The target is the head-to-tail connector complex protein.

Target sequence: MALPPLATPEQLAAWMQTDVASLPGDPALVLAVASQVVRKRARQWFTVGTTAPELCPRDGYVDPPQRPVRAIVSVTDADTGASLGWKFRRGRVYVGRYVEAVKLTYTHGYTEVPADVLGIVLGAASRALSNPDNLRQETVGSISLTYSVETLDASLSERDRDLLDAYRRGVAVVSTG

Starting binder sequence: SSSAVYLYKKYIVKAKNREDAEKQMREIAKELEPKADEAFKKAGRPGKLYLVYEKNPEPGYYDVYLYGPEEFKDILEQ

Here is the predicted structure of the unmutated complex.
């Protein structure tokens, strides 16, 4: 499934307090790469999608890898293909203690990218556009080869990484209680 | 919008070093060229796909990511 960028060139221009036409380089590519760096760190798509992972329950529960869960489409025994009874509780899916493997088909993600994630993507993209050694390119026909300068991942601050790691662990929700 | 660049695919490449990984990325590009040409023809305009790589945590491996505009979505998704 193709993954869209987490931010638009218009949002990046606004972030940098300039016009879209004034953005240097290739802002669409930079936003796509920054989005992937953020997604990889957080292990979250942050956009709406559907996946069908095979999961092994622990104490009868499976933890959906992509969050938040939007809808459960089907829950089947991965070994037999049989439909399973299930309950959704506190972000987890209970299938019972006698199921060894589950195919969980479900929709997930955010209708709007969370503001903290968006800020991280835009910050990373803006820094990448400002670095003259950012992306080295060559062309093979219709294919642009871009040699990643690992500086984009390295440009994430410790704070940025901590925020993304919280999404990775599923504890990014701010407690009000 | 035709301006958005999507992430389509990840390849994992076994390579001795960065130079070897870059050589293999060029080989992936040559293999993709017919699909890129097909997508360009369907879009009715010039198009470009992007390959971007980084080191994999496992030594001796690299991740190669395929990006492209929305017009290629139906062709590049399996």
């Amino acid at each position: 499934m193709a993954l869209p960028p987490l931010a638009t060139p218009e949002q990046l221009a606004a972030w940098m307090q300039t016009d879209v036409a004034s953005l240097p380089g290739d802002p669409a590519l930079v936003l796509a790469v920054a989005s992937q760096v953020v997604r990889k760190r957080a292990r979250q798509w942050f956009t709406v999608g559907t996946t069908a992972p095979e999961l092994c329950p622990r104490d009868g529960y499976v933890d959906p890898p992509q969050r938040p869960v939007r809808a459960i489409v089907s829950v089947t025994d991965a070994d037999t293909g049989a439909s399973l009874g299930w309950k959704f509780r506190r972000g987890r899916v209970y299938v019972g203690r006698y199921v060894e493997a589950v195919k969980l088909t479900y929709t997930h993600g955010y209708t709007e990218v969370p503001a903290d994630v968006l800020g991280i993507v835009l910050g990373a993209a803006s820094r990448a556009l400002s670095n003259p050694d950012n992306l080295r390119q060559e062309t093979v026909g219709s294919i642009s080869l871009t040699y990643s300068v690992e500086t984009l991942d390295a440009s994430l601050s410790e704070r940025d990484r901590d925020l993304l790691d919280a999404y990775r662990r599923g504890v990014a929700v701010v407690s009000t209680g | 919008s035709s301006s958005a660049v999507y992430l389509y695919k990840k390849y994992i490449v076994k390579a001795k070093n960065r130079e070897d990984a870059e050589k293999q990325m060029r080989e992936i590009a040559k293999e993709l060229e017919p699909k890129a040409d097909e997508a360009f023809k369907k879009a009715g305009r010039p198009g470009k796909l992007y390959l971007v790589y980084e080191k994999n945590p496992e030594p001796g491996y690299y991740d190669v990511y395929l990006y492209g505009p929305e017009e290629f979505k139906d062709i590049l998704e399996q």

All structures and binding outcomes here come from computational prediction, and none has been measured.

What does Y50L do to the binder's second strand, where Y50 hydrogen-bonds to target D26 and rests against L29 and S144?

Prediction: Modelled affinity falls sharply, so the starting sequence remains the working design. Leucine keeps only target L29, which in turn loses touch with binder V5 and Y67. A branched aliphatic side chain seems a poor substitute for the ring.

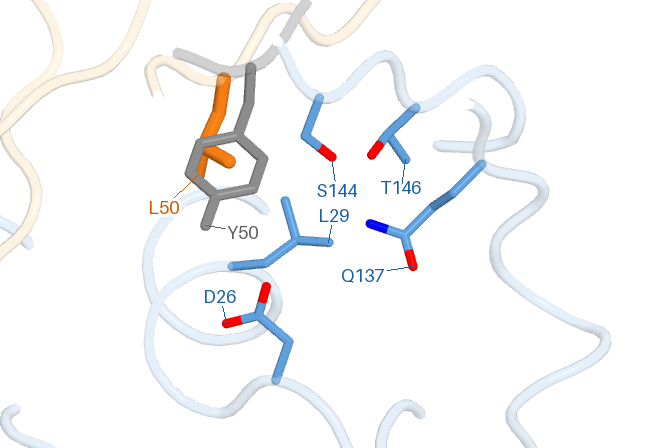
Y50L near target D26, L29 and S144, with the old side chain gray, the new one orange and target residues blue. These views use one predicted model apiece and draw its polar contacts as dashes; a bond that most other predictions lack is treated as absent in the text.

Binder R26, in the first helix, forms a salt bridge with target E138 and touches L145. What follows from R26G?

Prediction: Computed affinity rises, and R26G joins the working design. Glycine only grazes target L145, but binder A29 now reaches that residue and binder E33 meets target G141. Removing the long side chain may let the helix settle against this stretch.

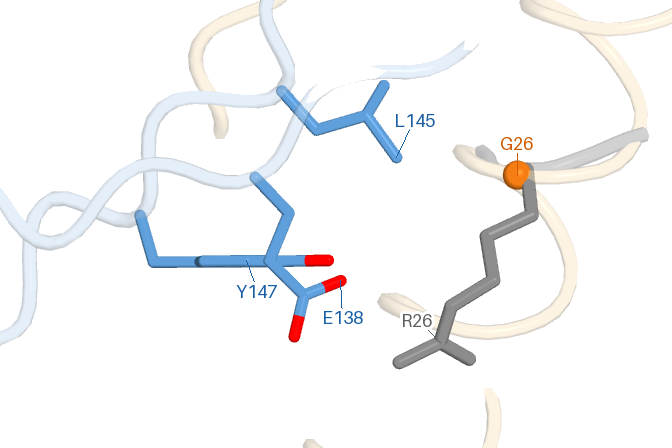
R26G beside target E138, L145 and Y147.

How does E22D fare, given that binder E22 pairs with target R136 and lies against Y147?

Prediction: Expected affinity holds about level, and the swap is not kept. The shorter aspartate has no lasting target contact. New contacts elsewhere, including binder R18 with target Y147, may compensate.

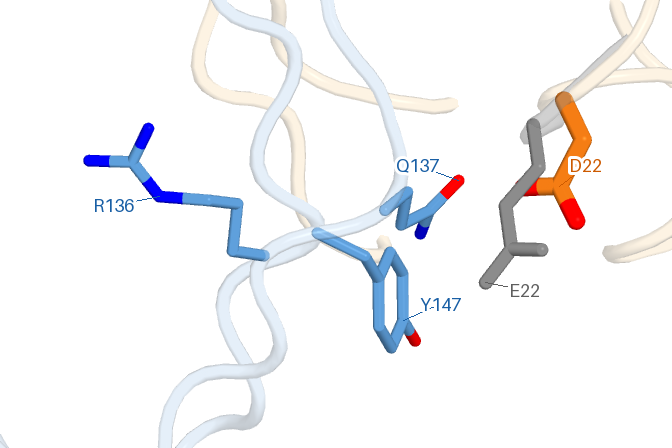
E22D with target R136, Q137 and Y147.

Back at binder Y50, which contacts target D26, L29 and S144, what does Y50H bring?

Prediction: This mutant rises in modelled affinity and becomes the working design. Histidine gives up the D26 hydrogen bond but keeps both L29 and S144, while binder K48 gains target G141 and S142. Since leucine also loses D26, the difference may lie in having a flat, polar ring between a greasy residue and a serine.

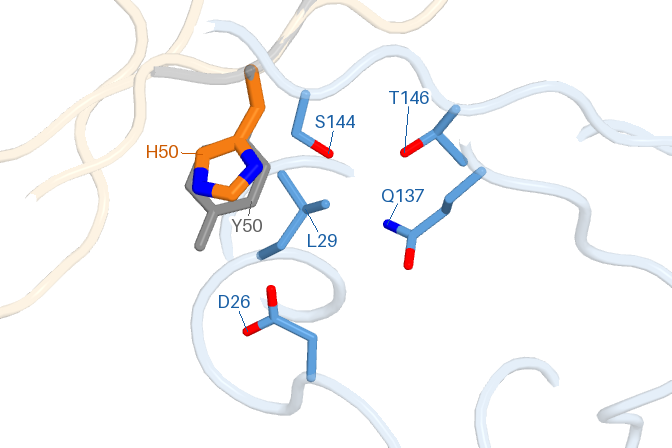
Y50H among target D26, L29 and S144.

Binder A36, on the first helix, only brushes target S142 and I143. What happens with A36F?

Prediction: Computed affinity falls, and alanine stays. Phenylalanine finds no stable partner, and binder D37 loses its hydrogen bond to the backbone of target S142. The bulk probably disturbs how the helix meets this turn.

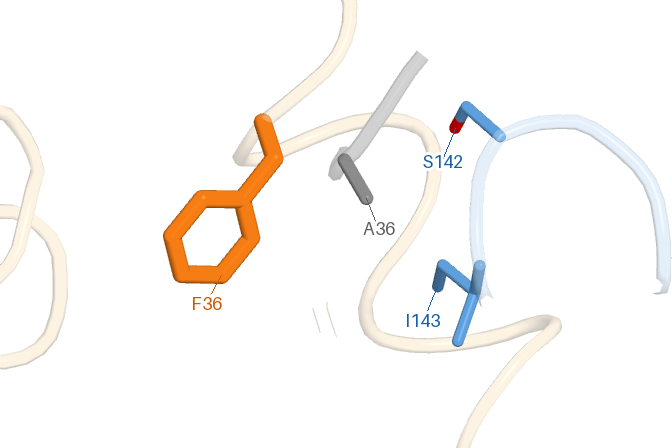
A36F next to target S142 and I143.

On the same helix, binder A29 sits against target V140, I143 and L145. What is the effect of A29Y?

Prediction: A steep fall in expected affinity rules out the swap. The binder adopts a different pose, in which tyrosine has no steady hold on the target. The hydrophobic patch likely lacks room for a ring.

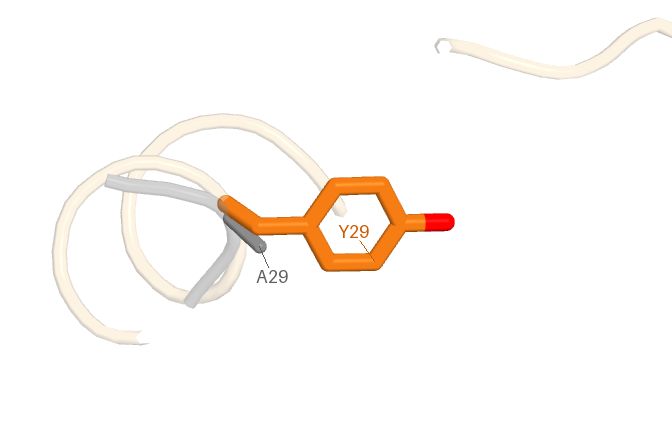
A29Y with the binder models overlaid and no target residue near enough to draw.

In the working design, E54 on the second strand touches target T151. Where does E54I lead?

Prediction: Modelled affinity falls a long way, so glutamate remains. Isoleucine still touches T151, and the contacts do not explain the loss well. Charge may matter, since E54 pairs with target K40 in the starting model.

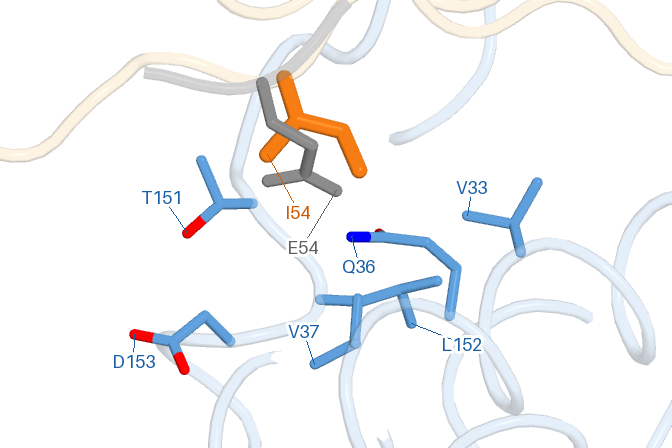
E54I near target V33, Q36, V37 and T151.

Binder Y6, in the first strand, lies along target A2, L3, P4 and P5. What comes of Y6L?

Prediction: The mutant is set aside, as computed affinity falls heavily. Leucine contacts target Q36 instead, and binder V5 loses target A28 and L29. Aromatic rings stack well on prolines, so tyrosine plausibly anchors the target's N-terminal segment.

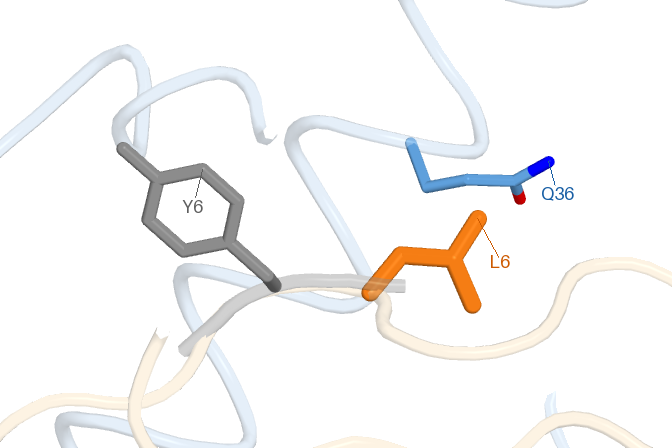
Y6L and target Q36, with the binder models overlaid.

What if A29W puts tryptophan where the binder's alanine meets target V140, I143 and L145?

Prediction: Expected affinity falls sharply, and A29 is retained. The pose changes and tryptophan makes no consistent target contact, which suggests the same crowding as with tyrosine.

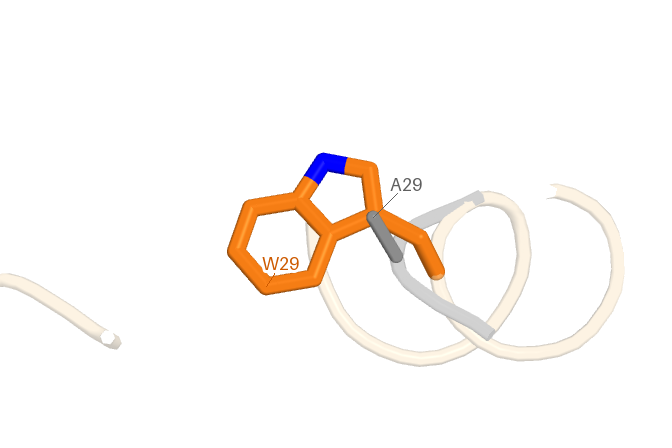
A29W in superimposed binder models, with no target residue in drawing range.

On the third strand, binder D63 makes a salt bridge with target K40. How does D63S compare?

Prediction: There is a fall in modelled affinity, and the working design keeps aspartate. Serine has no lasting contact with the target. Losing the charge pair is the likely cost.

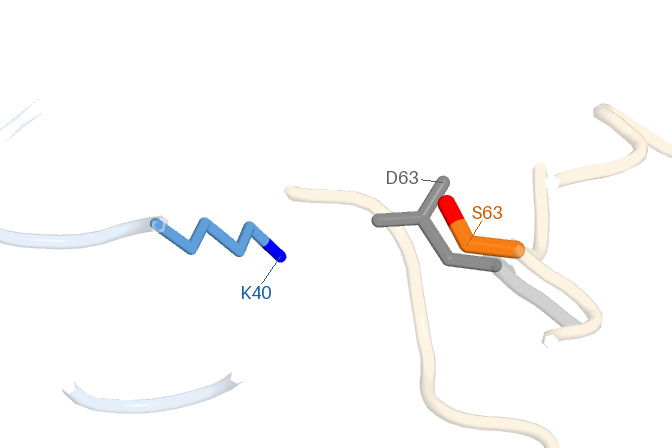
D63S alongside target K40.

Binder L49, in the second strand, forms backbone hydrogen bonds with target S142 and S144 and leans on I143. What does L49M change?

Prediction: Computed affinity falls greatly, so leucine stays. Methionine preserves all those contacts, leaving no obvious local cause. Binder K48 and Y53 lose hydrogen bonds to the target backbone, so the more flexible side chain may seat the strand less well.

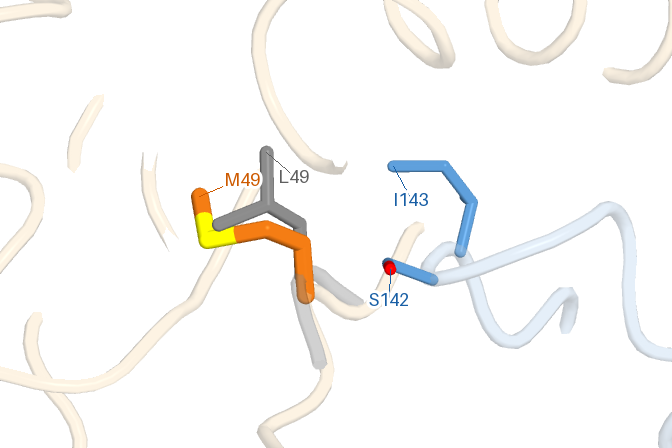
L49M beside target S142 and I143.

What about E54L, at the binder glutamate that touches target T151?

Prediction: Expected affinity falls far below that of the working design, which is unchanged. Leucine merely skims target V37, and binder A29 and E33 lose target V140. With both hydrophobic replacements faring badly, this position appears to prefer a charged or polar residue.

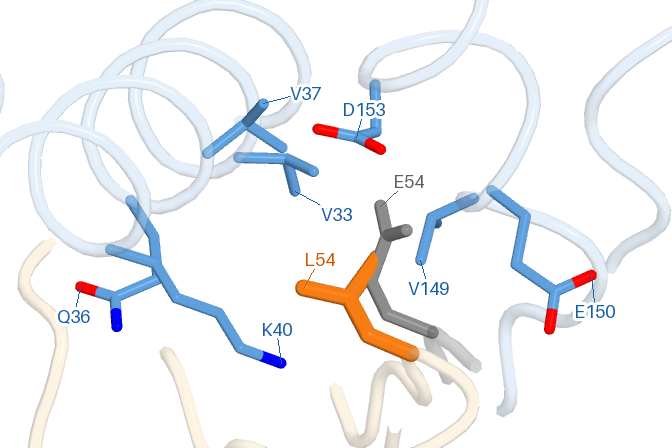
E54L near target V33, Q36, V37 and K40.

Binder Y65, on the third strand, both rests on target Q36 and hydrogen-bonds to it. What results when Y65F removes its hydroxyl?

Prediction: Modelled affinity is essentially unchanged, and the swap is not carried forward. Phenylalanine still lies against Q36, suggesting that the hydrogen bond adds little.

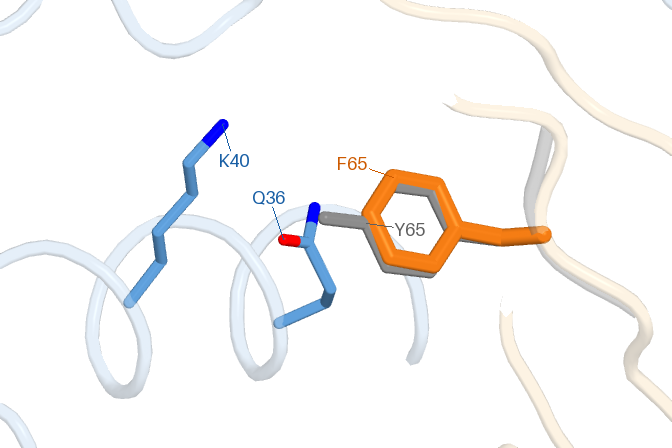
Y65F with target Q36 and K40.

From the first helix, binder E33 touches target V140 and G141. How does reversing its charge with E33K play out?

Prediction: Glutamate stays, because computed affinity falls steeply. Lysine keeps only V140, and binder K48 loses target G141 and S142. An added positive charge may displace K48 from this turn.

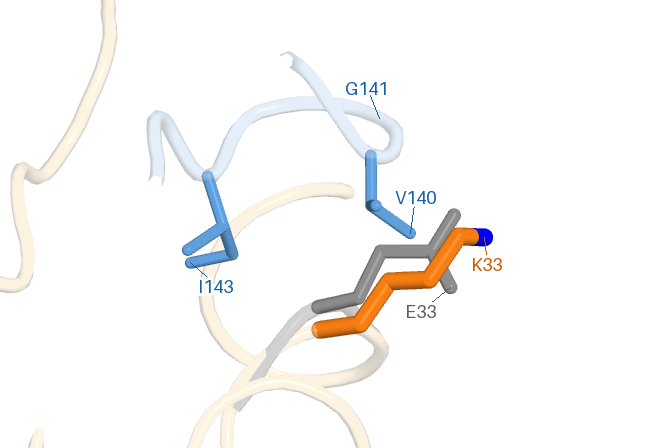
E33K near target V140, G141 and I143.

Binder Y53, in the second strand, contacts target Y147 and hydrogen-bonds to the backbone of S148. What does Y53Q do?

Prediction: Expected affinity stays about the same, and tyrosine is retained. Glutamine still touches Y147 and now forms hydrogen bonds with the backbone of target T146 and Y147. These may offset the lost S148 bond and the reduced contact at binder A29.

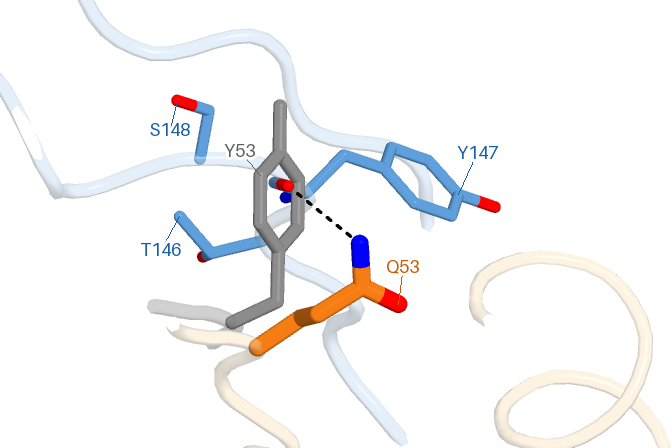
Y53Q along target T146, Y147 and S148.

How does the binder respond to A29F, where alanine contacts target V140, I143 and L145?

Prediction: Modelled affinity falls by a wide margin, and the swap is dropped. The pose shifts, leaving phenylalanine without a stable target partner. All three aromatic replacements behave alike, pointing to size as the problem.

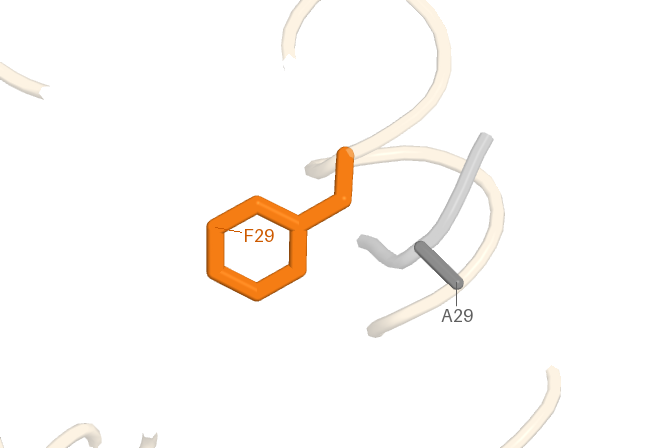
A29F in overlaid binder models, with no target residue close enough to show.

The best design overall is R26G/Y50H, whose predicted affinity exceeds that of the start and whose interface is modelled with confidence.

Final binder sequence: SSSAVYLYKKYIVKAKNREDAEKQMGEIAKELEPKADEAFKKAGRPGKLHLVYEKNPEPGYYDVYLYGPEEFKDILEQ

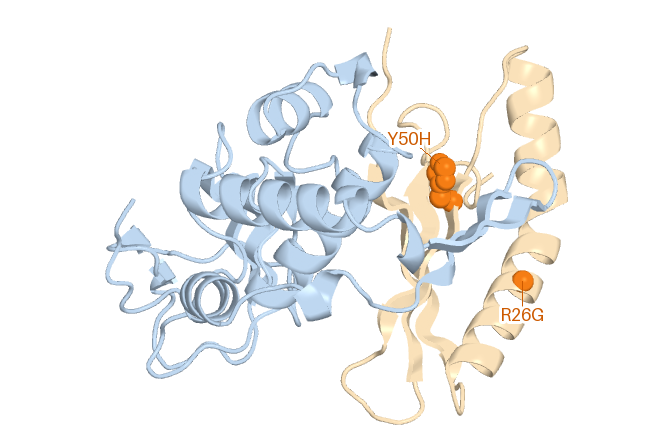
The final complex, with the target pale blue, the binder pale orange and the R26G/Y50H positions as orange spheres.

Against this target, the predictions favor a binder strand that pairs through the backbone of L49 and L51 with target S142, S144 and T146. On that strand they prefer leucine at 49, a polar ring such as histidine at 50, and glutamate at 54. The binder's helix does best with glycine at 26, alanine at 29 and glutamate at 33, facing the target stretch from V140 to L145. Elsewhere, the models favor aromatic Y6 against the target's N-terminus and acidic D63 opposite target K40, while tolerating E22D, Y53Q and Y65F.

The binder changes to avoid, according to the predictions, are aromatic bulk at 29 or 36, leucine in place of the rings at 6 or 50, methionine at 49, aliphatic residues at 54, lysine at 33 and loss of the charge at 63.